Q: What chemical problem does this site pose for a binder?

A: The target, an MxaD family protein from Actinomycetes, presents a helical patch of aromatic and aliphatic side chains bordered by arginines, next to a strand and several polar loops. A binder has to cover the oily surface while accommodating the charges and hydrogen-bonding groups around it. Every structure and binding outcome here comes from computation, with no experimental measurement behind it.

Q: The target sequence is: MTQQSYDVTAESAAPPSVVWALLLDPRSWPAWSPIDALETARSAGLSPDGRDDVGAVRAFRTGKVVTKERITALEPERRFAYEGAENPQLSDYRATVELTGLPGGGTRIRWHGSYSARWGLRWFLGRYLRRFMRSMATGLAGHAAGRG

The starting design, a 73-residue minibinder, is: VSPEEARAMRARYAAILAQMAYGGELFREVERSDLSAEEKRRRKREIERRQEVLFMQLLVLSNEMLDRGVSFD

Co-folded model of the target and the binder:
């Protein structure tokens, strides 16, 4: 197992409060990311009002693949941290989304994470996850701007 | 699941991992080759497409193994 990381950035015209609301609402994630659906039956601790809190486990499906993530820390409108649950390909997966207000009223989104991967897979996973996570960040930025 | 079924699932998992590792070796061979830059890009794209298919198969199998309580080792 070898430690790897990703660190991607996107900017949105939307204020941090709009971006934050989208992060807290797992039902919104399919609308702005490559994720196809939220699997509510496989999730745990979700907020009925779409404002999830620390401890919530979100099961997301893309194609036939389901991944689970647990919220570990929240600093309102600034920092959204989570860790992987039930993901044998990515050991010790941890990620953080940081929001920084821009002078013009927009938001800089920094999405970074770390994980351990099998040596034979690390070449592929590094390239794959960077692409996937860039799509996540740019999708969030664009979708938030459309709401704002 | 039976011990025999569990062993079969783990064997399939290992086989996919081995195929992906071999794909990585092929990718490095293309990088070291004396092929043109254009041919290298073409062959690398083909290998990466195969790697993505294999990775999706690995993830689907992983979900099934978790759902059925089958360990990965």
């Amino acid at each position: 197992m070898t430690q790897q990381s990703y660190d991607v950035t996107a900017e949105s015209a939307a204020p941090p409060s709009v971006v934050w609301a989208l992060l807290l609402d797992p039902r919104s994630w399919p609308a702005w990311s490559p994720i196809d659906a939220l699997e509510t039956a496989r999730s745990a601790g979700l907020s009925p009002d779409g404002r999830d809190d620390v401890g919530a486990v979100r099961a997301f499906r893309t194609g036939k693949v389901v991944t689970k993530e647990r919220i570990t820390a929240l600093e309102p409108e600034r920092r959204f941290a989570y860790e992987g649950a039930e993901n044998p390909q990515l050991s010790d997966y941890r990620a953080t989304v940081e929001l920084t207000g821009l002078p013009g009223g927009g938001t800089r989104i920094r999405w970074h994470g770390s994980y351990s991967a099998r040596w034979g897979l690390r070449w592929f996973l590094g390239r794959y996850l960077r692409r996937f996570m860039r799509s996540m960040a740019t999708g969030l930025a664009g979708h938030a701007a459309g709401r704002g | 699941v039976s011990p025999e079924e569990a062993r079969a699932m783990r064997a399939r998992y290992a086989a996919i991992l081995a195929q992906m590792a071999y794909g990585g070796e092929l990718f490095r061979e293309v990088e070291r080759s004396d092929l043109s830059a254009e041919e290298k890009r073409r062959r690398k794209r083909e290998i990466e497409r195969r790697q993505e298919v294999l990775f999706m198969q690995l993830l689907v199998l992983s979900n099934e193994m978790l759902d059925r309580g089958v360990s990965f080792d």

How do they meet?

A: Two binder helices form most of the interface. From the first, Leu17, Met20 and Phe27 cover the target's Leu121, Phe124 and Trp123. The second runs from the target's Arg127 and Arg131, past Tyr128 and Gln89, to the strand carrying Val65 and Val66. Each variant is compared with the baseline, the best design up to that point.

Q: What does E52R do, in the binder's second helix?

A: The modelled interaction stays about the same. Binder Glu52 rests against the target's Phe124 and forms a salt bridge with Arg131. Arginine keeps the Phe124 contact but puts positive charge beside Arg131. That looks unfavorable, so the ion pair may contribute little, as often happens near solvent. Glu52 stays.

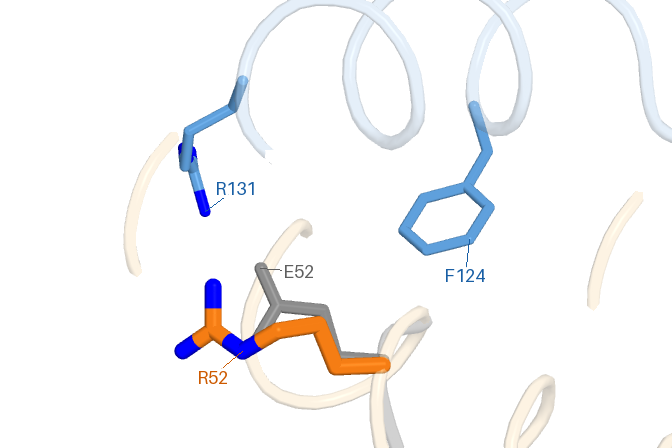
E52R beside the target's Phe124 and Arg131, with the old side chain in gray, the new one in orange and target residues in blue. Dashes in these pictures mark polar contacts in a single prediction; the text follows the consensus of the predictions, so the two can differ.

Q: What about M56Y, one turn along?

A: The modelled interaction gets stronger. Binder Met56 leans on the target's Tyr128, whereas tyrosine lies against Val65 and hydrogen-bonds to the backbone of Lys64. Elsewhere, binder Glu48 gains a salt bridge with the target's Arg131, and binder Val60 loses touch with Lys64. A side chain with a polar end may suit this spot by the exposed backbone, though the gain cannot be assigned to any one contact. M56Y enters the baseline.

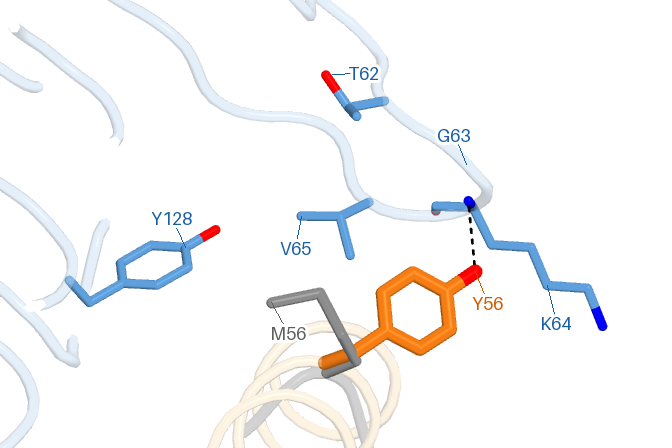
M56Y with the target's Lys64, Val65 and Tyr128.

Q: And L59Q, also in the second helix?

A: This mutation strengthens the modelled interaction. Binder Leu59 touches the target's Val65 and Gln89, while glutamine touches only Val65. With no new contact to account for the gain, one possibility is that an unbranched side chain fits more comfortably here than forked leucine, leaving room around Gln89. L59Q is carried forward alongside M56Y.

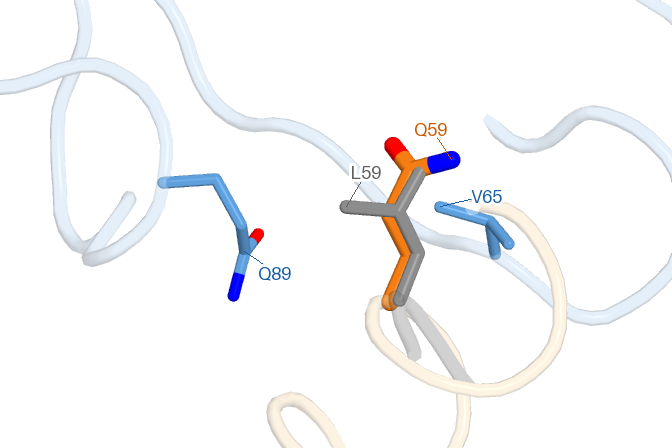
L59Q with the target's Val65 and Gln89.

Q: What happens with Q51G?

A: The result is a stronger modelled interaction. Binder Gln51 sits against the target's Trp123 and Phe124, and glycine only grazes Phe124. Yet other binder residues gain contacts: Met20 makes a backbone hydrogen bond with the target's Trp123, Arg28 reaches Trp119, and Leu58 meets Leu121. Glycine usually costs a helix some stability, but removing the side chain may let the target's aromatic patch settle closer to both helices. The baseline now holds Q51G+M56Y+L59Q.

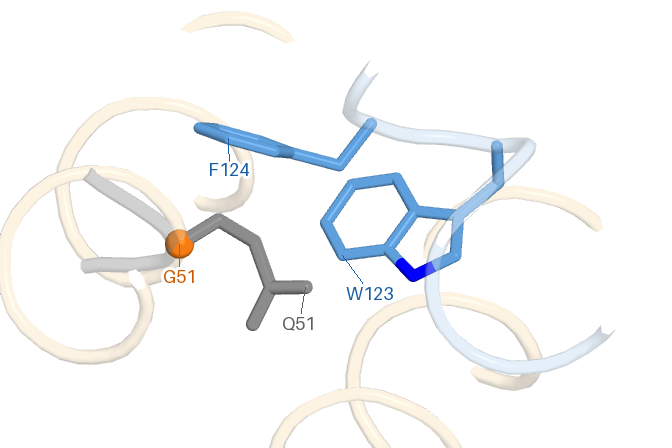
Q51G with the target's Trp123 and Phe124.

Q: How does Q59M compare?

A: It leaves the modelled interaction essentially unchanged. Methionine at binder position 59 meets the target's Val65 just as glutamine does, while binder Asn63 loses its close packing with the target's Val66. Both side chains are unbranched and similar in length, which suggests that shape matters more here than the amide group. Gln59 is kept.

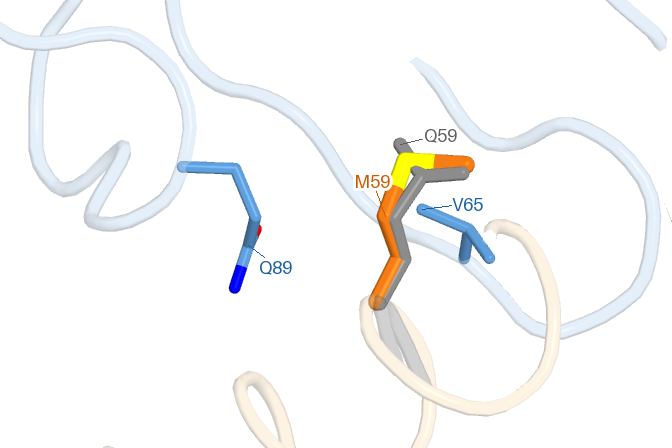
Q59M with the target's Val65 and Gln89.

Q: What about R45Q, earlier in the second helix?

A: There is no real change in the modelled interaction. Binder Arg45 lies near the target's Arg131, a pairing of like charges. Glutamine removes that pairing and finds no lasting partner on the target. Any repulsion is presumably mild, since long, exposed side chains can move apart. The baseline retains Arg45.

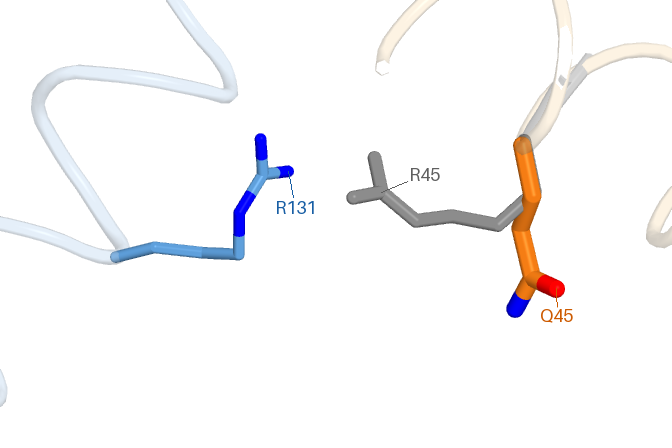
R45Q with the target's Arg131.

Q: And Q59F?

A: The modelled interaction gets weaker. Binder Gln59 contacts only the target's Val65, whereas phenylalanine also reaches Thr67, Asn87 and Gln89. Those added neighbors are polar, and a rigid ring may crowd them or screen them from water without offering hydrogen bonds. Leucine and phenylalanine both touch Gln89, and both fare worse than glutamine, so more contact need not mean a better fit. The mutation is dropped.

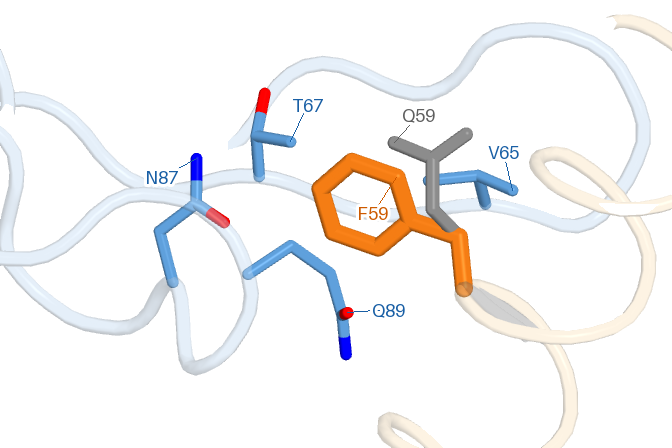
Q59F with the target's Val65, Thr67, Asn87 and Gln89.

Q: What does P3E do, near the binder's amino terminus?

A: The modelled interaction holds steady. Neither proline nor glutamate at this position in the first helix makes a persistent contact with the target, so the added charge apparently has nothing to act on. Pro3 remains.

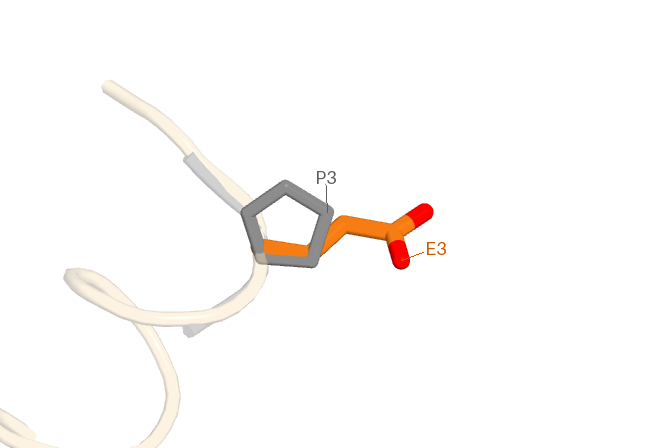
P3E, with no target residue near enough to be drawn.

Q: How about F55L, in the middle of the second helix?

A: This variant has a weaker modelled interaction. Binder Phe55 nestles among the target's Gln89, Phe124, Leu125 and Tyr128. Leucine keeps the hydrophobic partners but no longer reaches Gln89, and a new contact between binder Met20 and the target's Trp123 does not make up the difference. The broad ring probably fills this hollow, between aromatic neighbors, better than a smaller aliphatic group can. Phe55 stays.

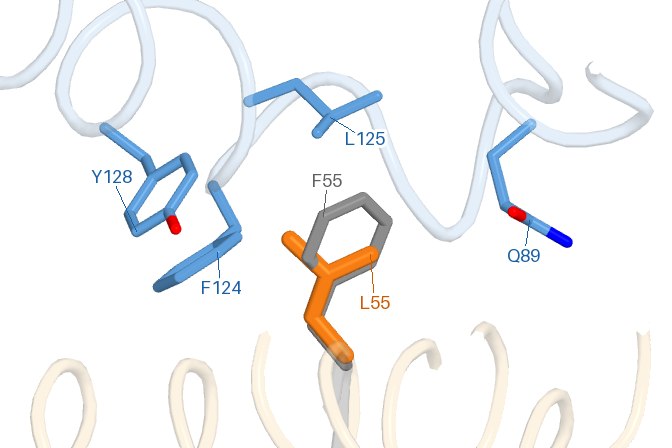
F55L with the target's Gln89, Phe124, Leu125 and Tyr128.

Q: What does E52R do on the present baseline?

A: Once again the modelled interaction is about level. Binder Glu52 now lies against the target's Tyr128 as well as Phe124, and arginine preserves these contacts while replacing the Arg131 salt bridge with a meeting of like charges. Binder Val60, which has regained contact with the target's Lys64 in this baseline, loses it. Tolerance of either charge suggests that the side chain's carbon stem may matter more than its tip. Glu52 is retained.

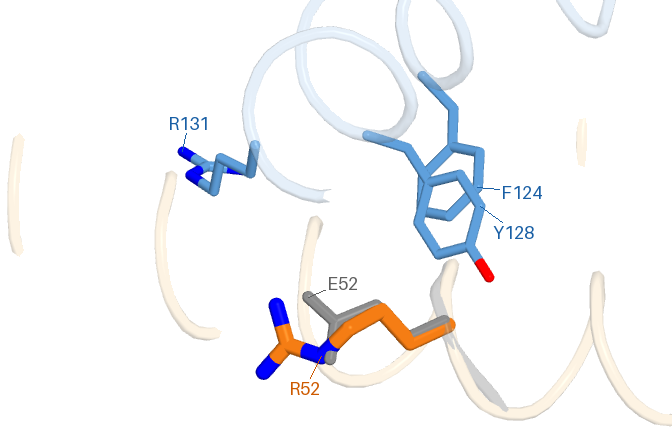
E52R with the target's Phe124, Tyr128 and Arg131.

Q: What comes of Y56Q?

A: The modelled interaction neither strengthens nor weakens appreciably. Binder Tyr56 hydrogen-bonds to the backbone of the target's Lys64 and lies against Val65, while glutamine merely brushes these residues. The ring and its hydrogen bond therefore seem dispensable on this baseline, and the earlier gain may owe as much to removing methionine as to adding tyrosine. Tyr56 stays in place.

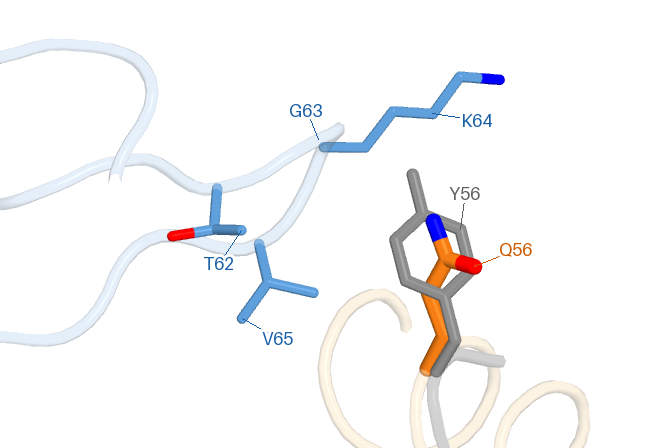
Y56Q with the target's Thr62, Gly63, Lys64 and Val65.

Q: What about R28Q, in the first helix?

A: It makes little difference to the modelled interaction. Binder Arg28 lies against the target's Trp119, and glutamine has no consistent contact there. Arginine often stacks favorably on tryptophan, but this pairing appears to add little, so it is unlikely to explain the benefit of Q51G, with which it first appears. Arg28 is kept.

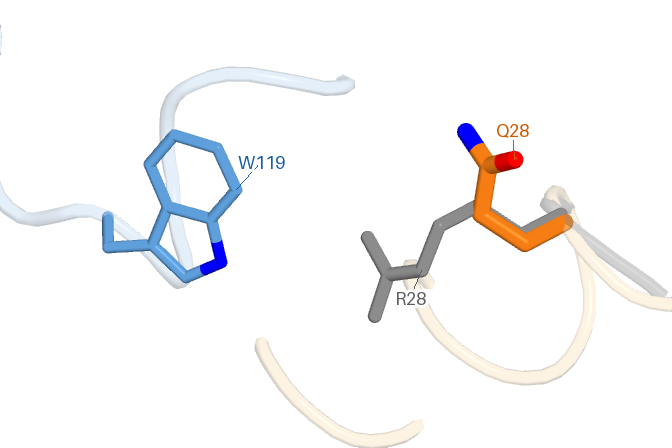
R28Q with the target's Trp119.

Q: And its neighbor, F27W?

A: The modelled interaction is much as before. Phenylalanine and tryptophan at binder position 27 both rest against the target's Trp123 and Arg127. There seems to be room for the larger ring, but it finds no new partner. Phe27 remains.

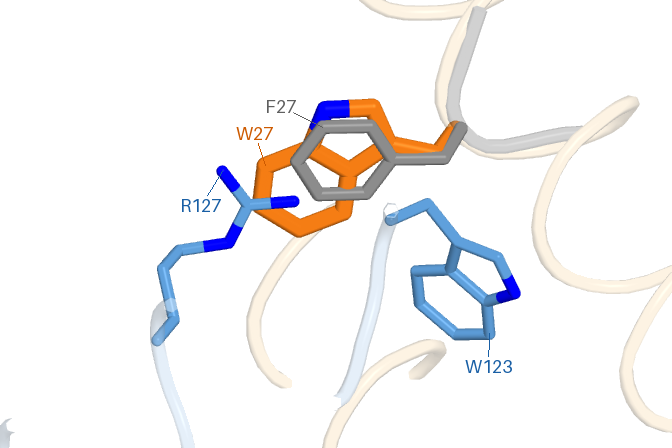
F27W with the target's Trp123 and Arg127.

Q: What happens with G23H, one turn earlier?

A: No clear shift in the modelled interaction follows. Binder Gly23 scarcely meets the target's Trp123, whereas histidine makes fuller contact with it. Binder Met20 also gains packing against Trp123, while binder Asn63 loses packing against the target's Val66. These changes may offset each other, or each may simply be minor. Gly23 stays.

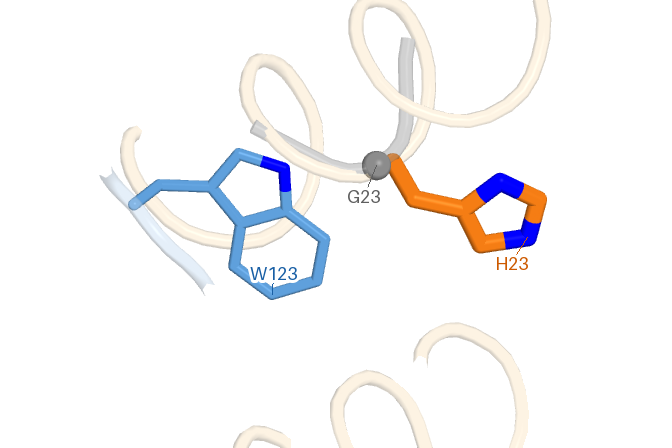
G23H with the target's Trp123.

Q: How does Y56R fare?

A: The modelled interaction remains comparable. Arginine at binder position 56 gives up tyrosine's hydrogen bond to the target's Lys64 backbone and only skims Val65. Together with the glutamine variant, this suggests a permissive position that accepts quite different side chains with polar ends. The baseline keeps Tyr56.

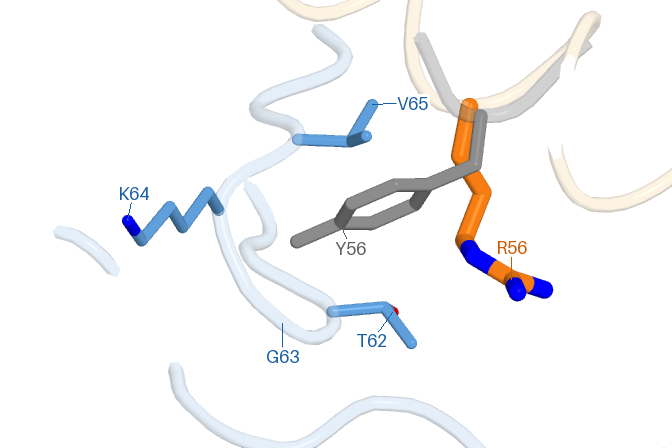
Y56R with the target's Thr62, Gly63, Lys64 and Val65.

Q: What about Y13R, in the first helix?

A: Its modelled interaction roughly matches the baseline's. Binder Tyr13 hydrogen-bonds to the target's Gln89. Arginine loses that bond and brings positive charge near the target's Arg118, and binder Asn63 loses packing against the target's Val66. The contacts do not explain why these changes cost so little. Tyr13 is retained.

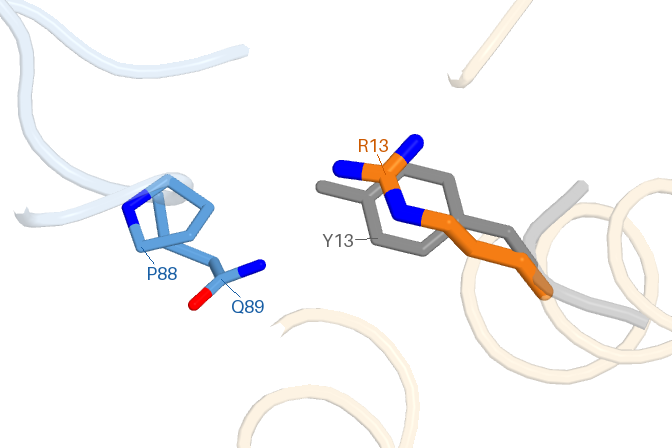
Y13R with the target's Pro88 and Gln89.

Q: Which design is best overall?

A: It is Q51G+M56Y+L59Q, whose modelled interaction is far stronger than that of the starting design, with a confidently predicted interface.

Its sequence is: VSPEEARAMRARYAAILAQMAYGGELFREVERSDLSAEEKRRRKREIERRGEVLFYQLQVLSNEMLDRGVSFD

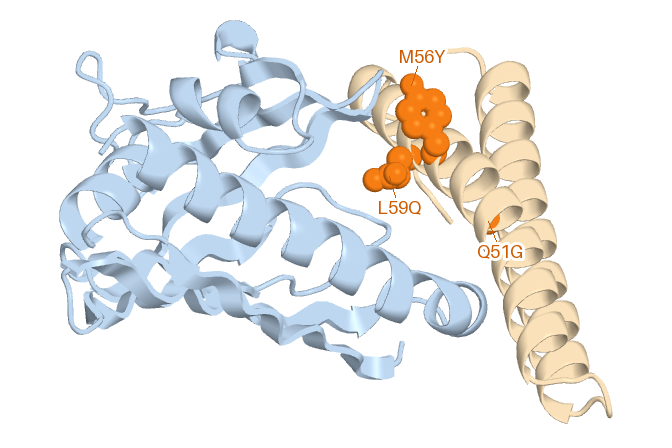
The whole final complex, with the target in pale blue, the binder in pale orange and the side chains that differ from the start as orange spheres.

Q: What does this target want from a binder?

A: The predictions favor a close hydrophobic fit over the target's Leu121, Trp123, Phe124, Leu125 and Tyr128. At binder position 55 they prefer phenylalanine's ring to leucine, and at 51 they prefer glycine to glutamine, probably for clearance. Binder Leu17, Met20, Ile47 and Leu58 complete this cover, though their importance is untested, and position 27 accepts either phenylalanine or tryptophan.

Beside the target's Val65, the predictions favor a slender, unbranched side chain at binder position 59, glutamine or methionine. At 56, tyrosine improves on methionine, and glutamine or arginine serves about as well as tyrosine. Binder Ser62 and Asn63 supply hydrogen bonds to the target's Gln89 and Val66 backbone, and binder Glu48 pairs with Arg127 and Arg131, but these too are untested. Charge changes at binder positions 13, 28, 45 and 52 have little predicted effect. The things to avoid are a branched or aromatic side chain at 59, a smaller one at 55, and the return of glutamine's bulk at 51.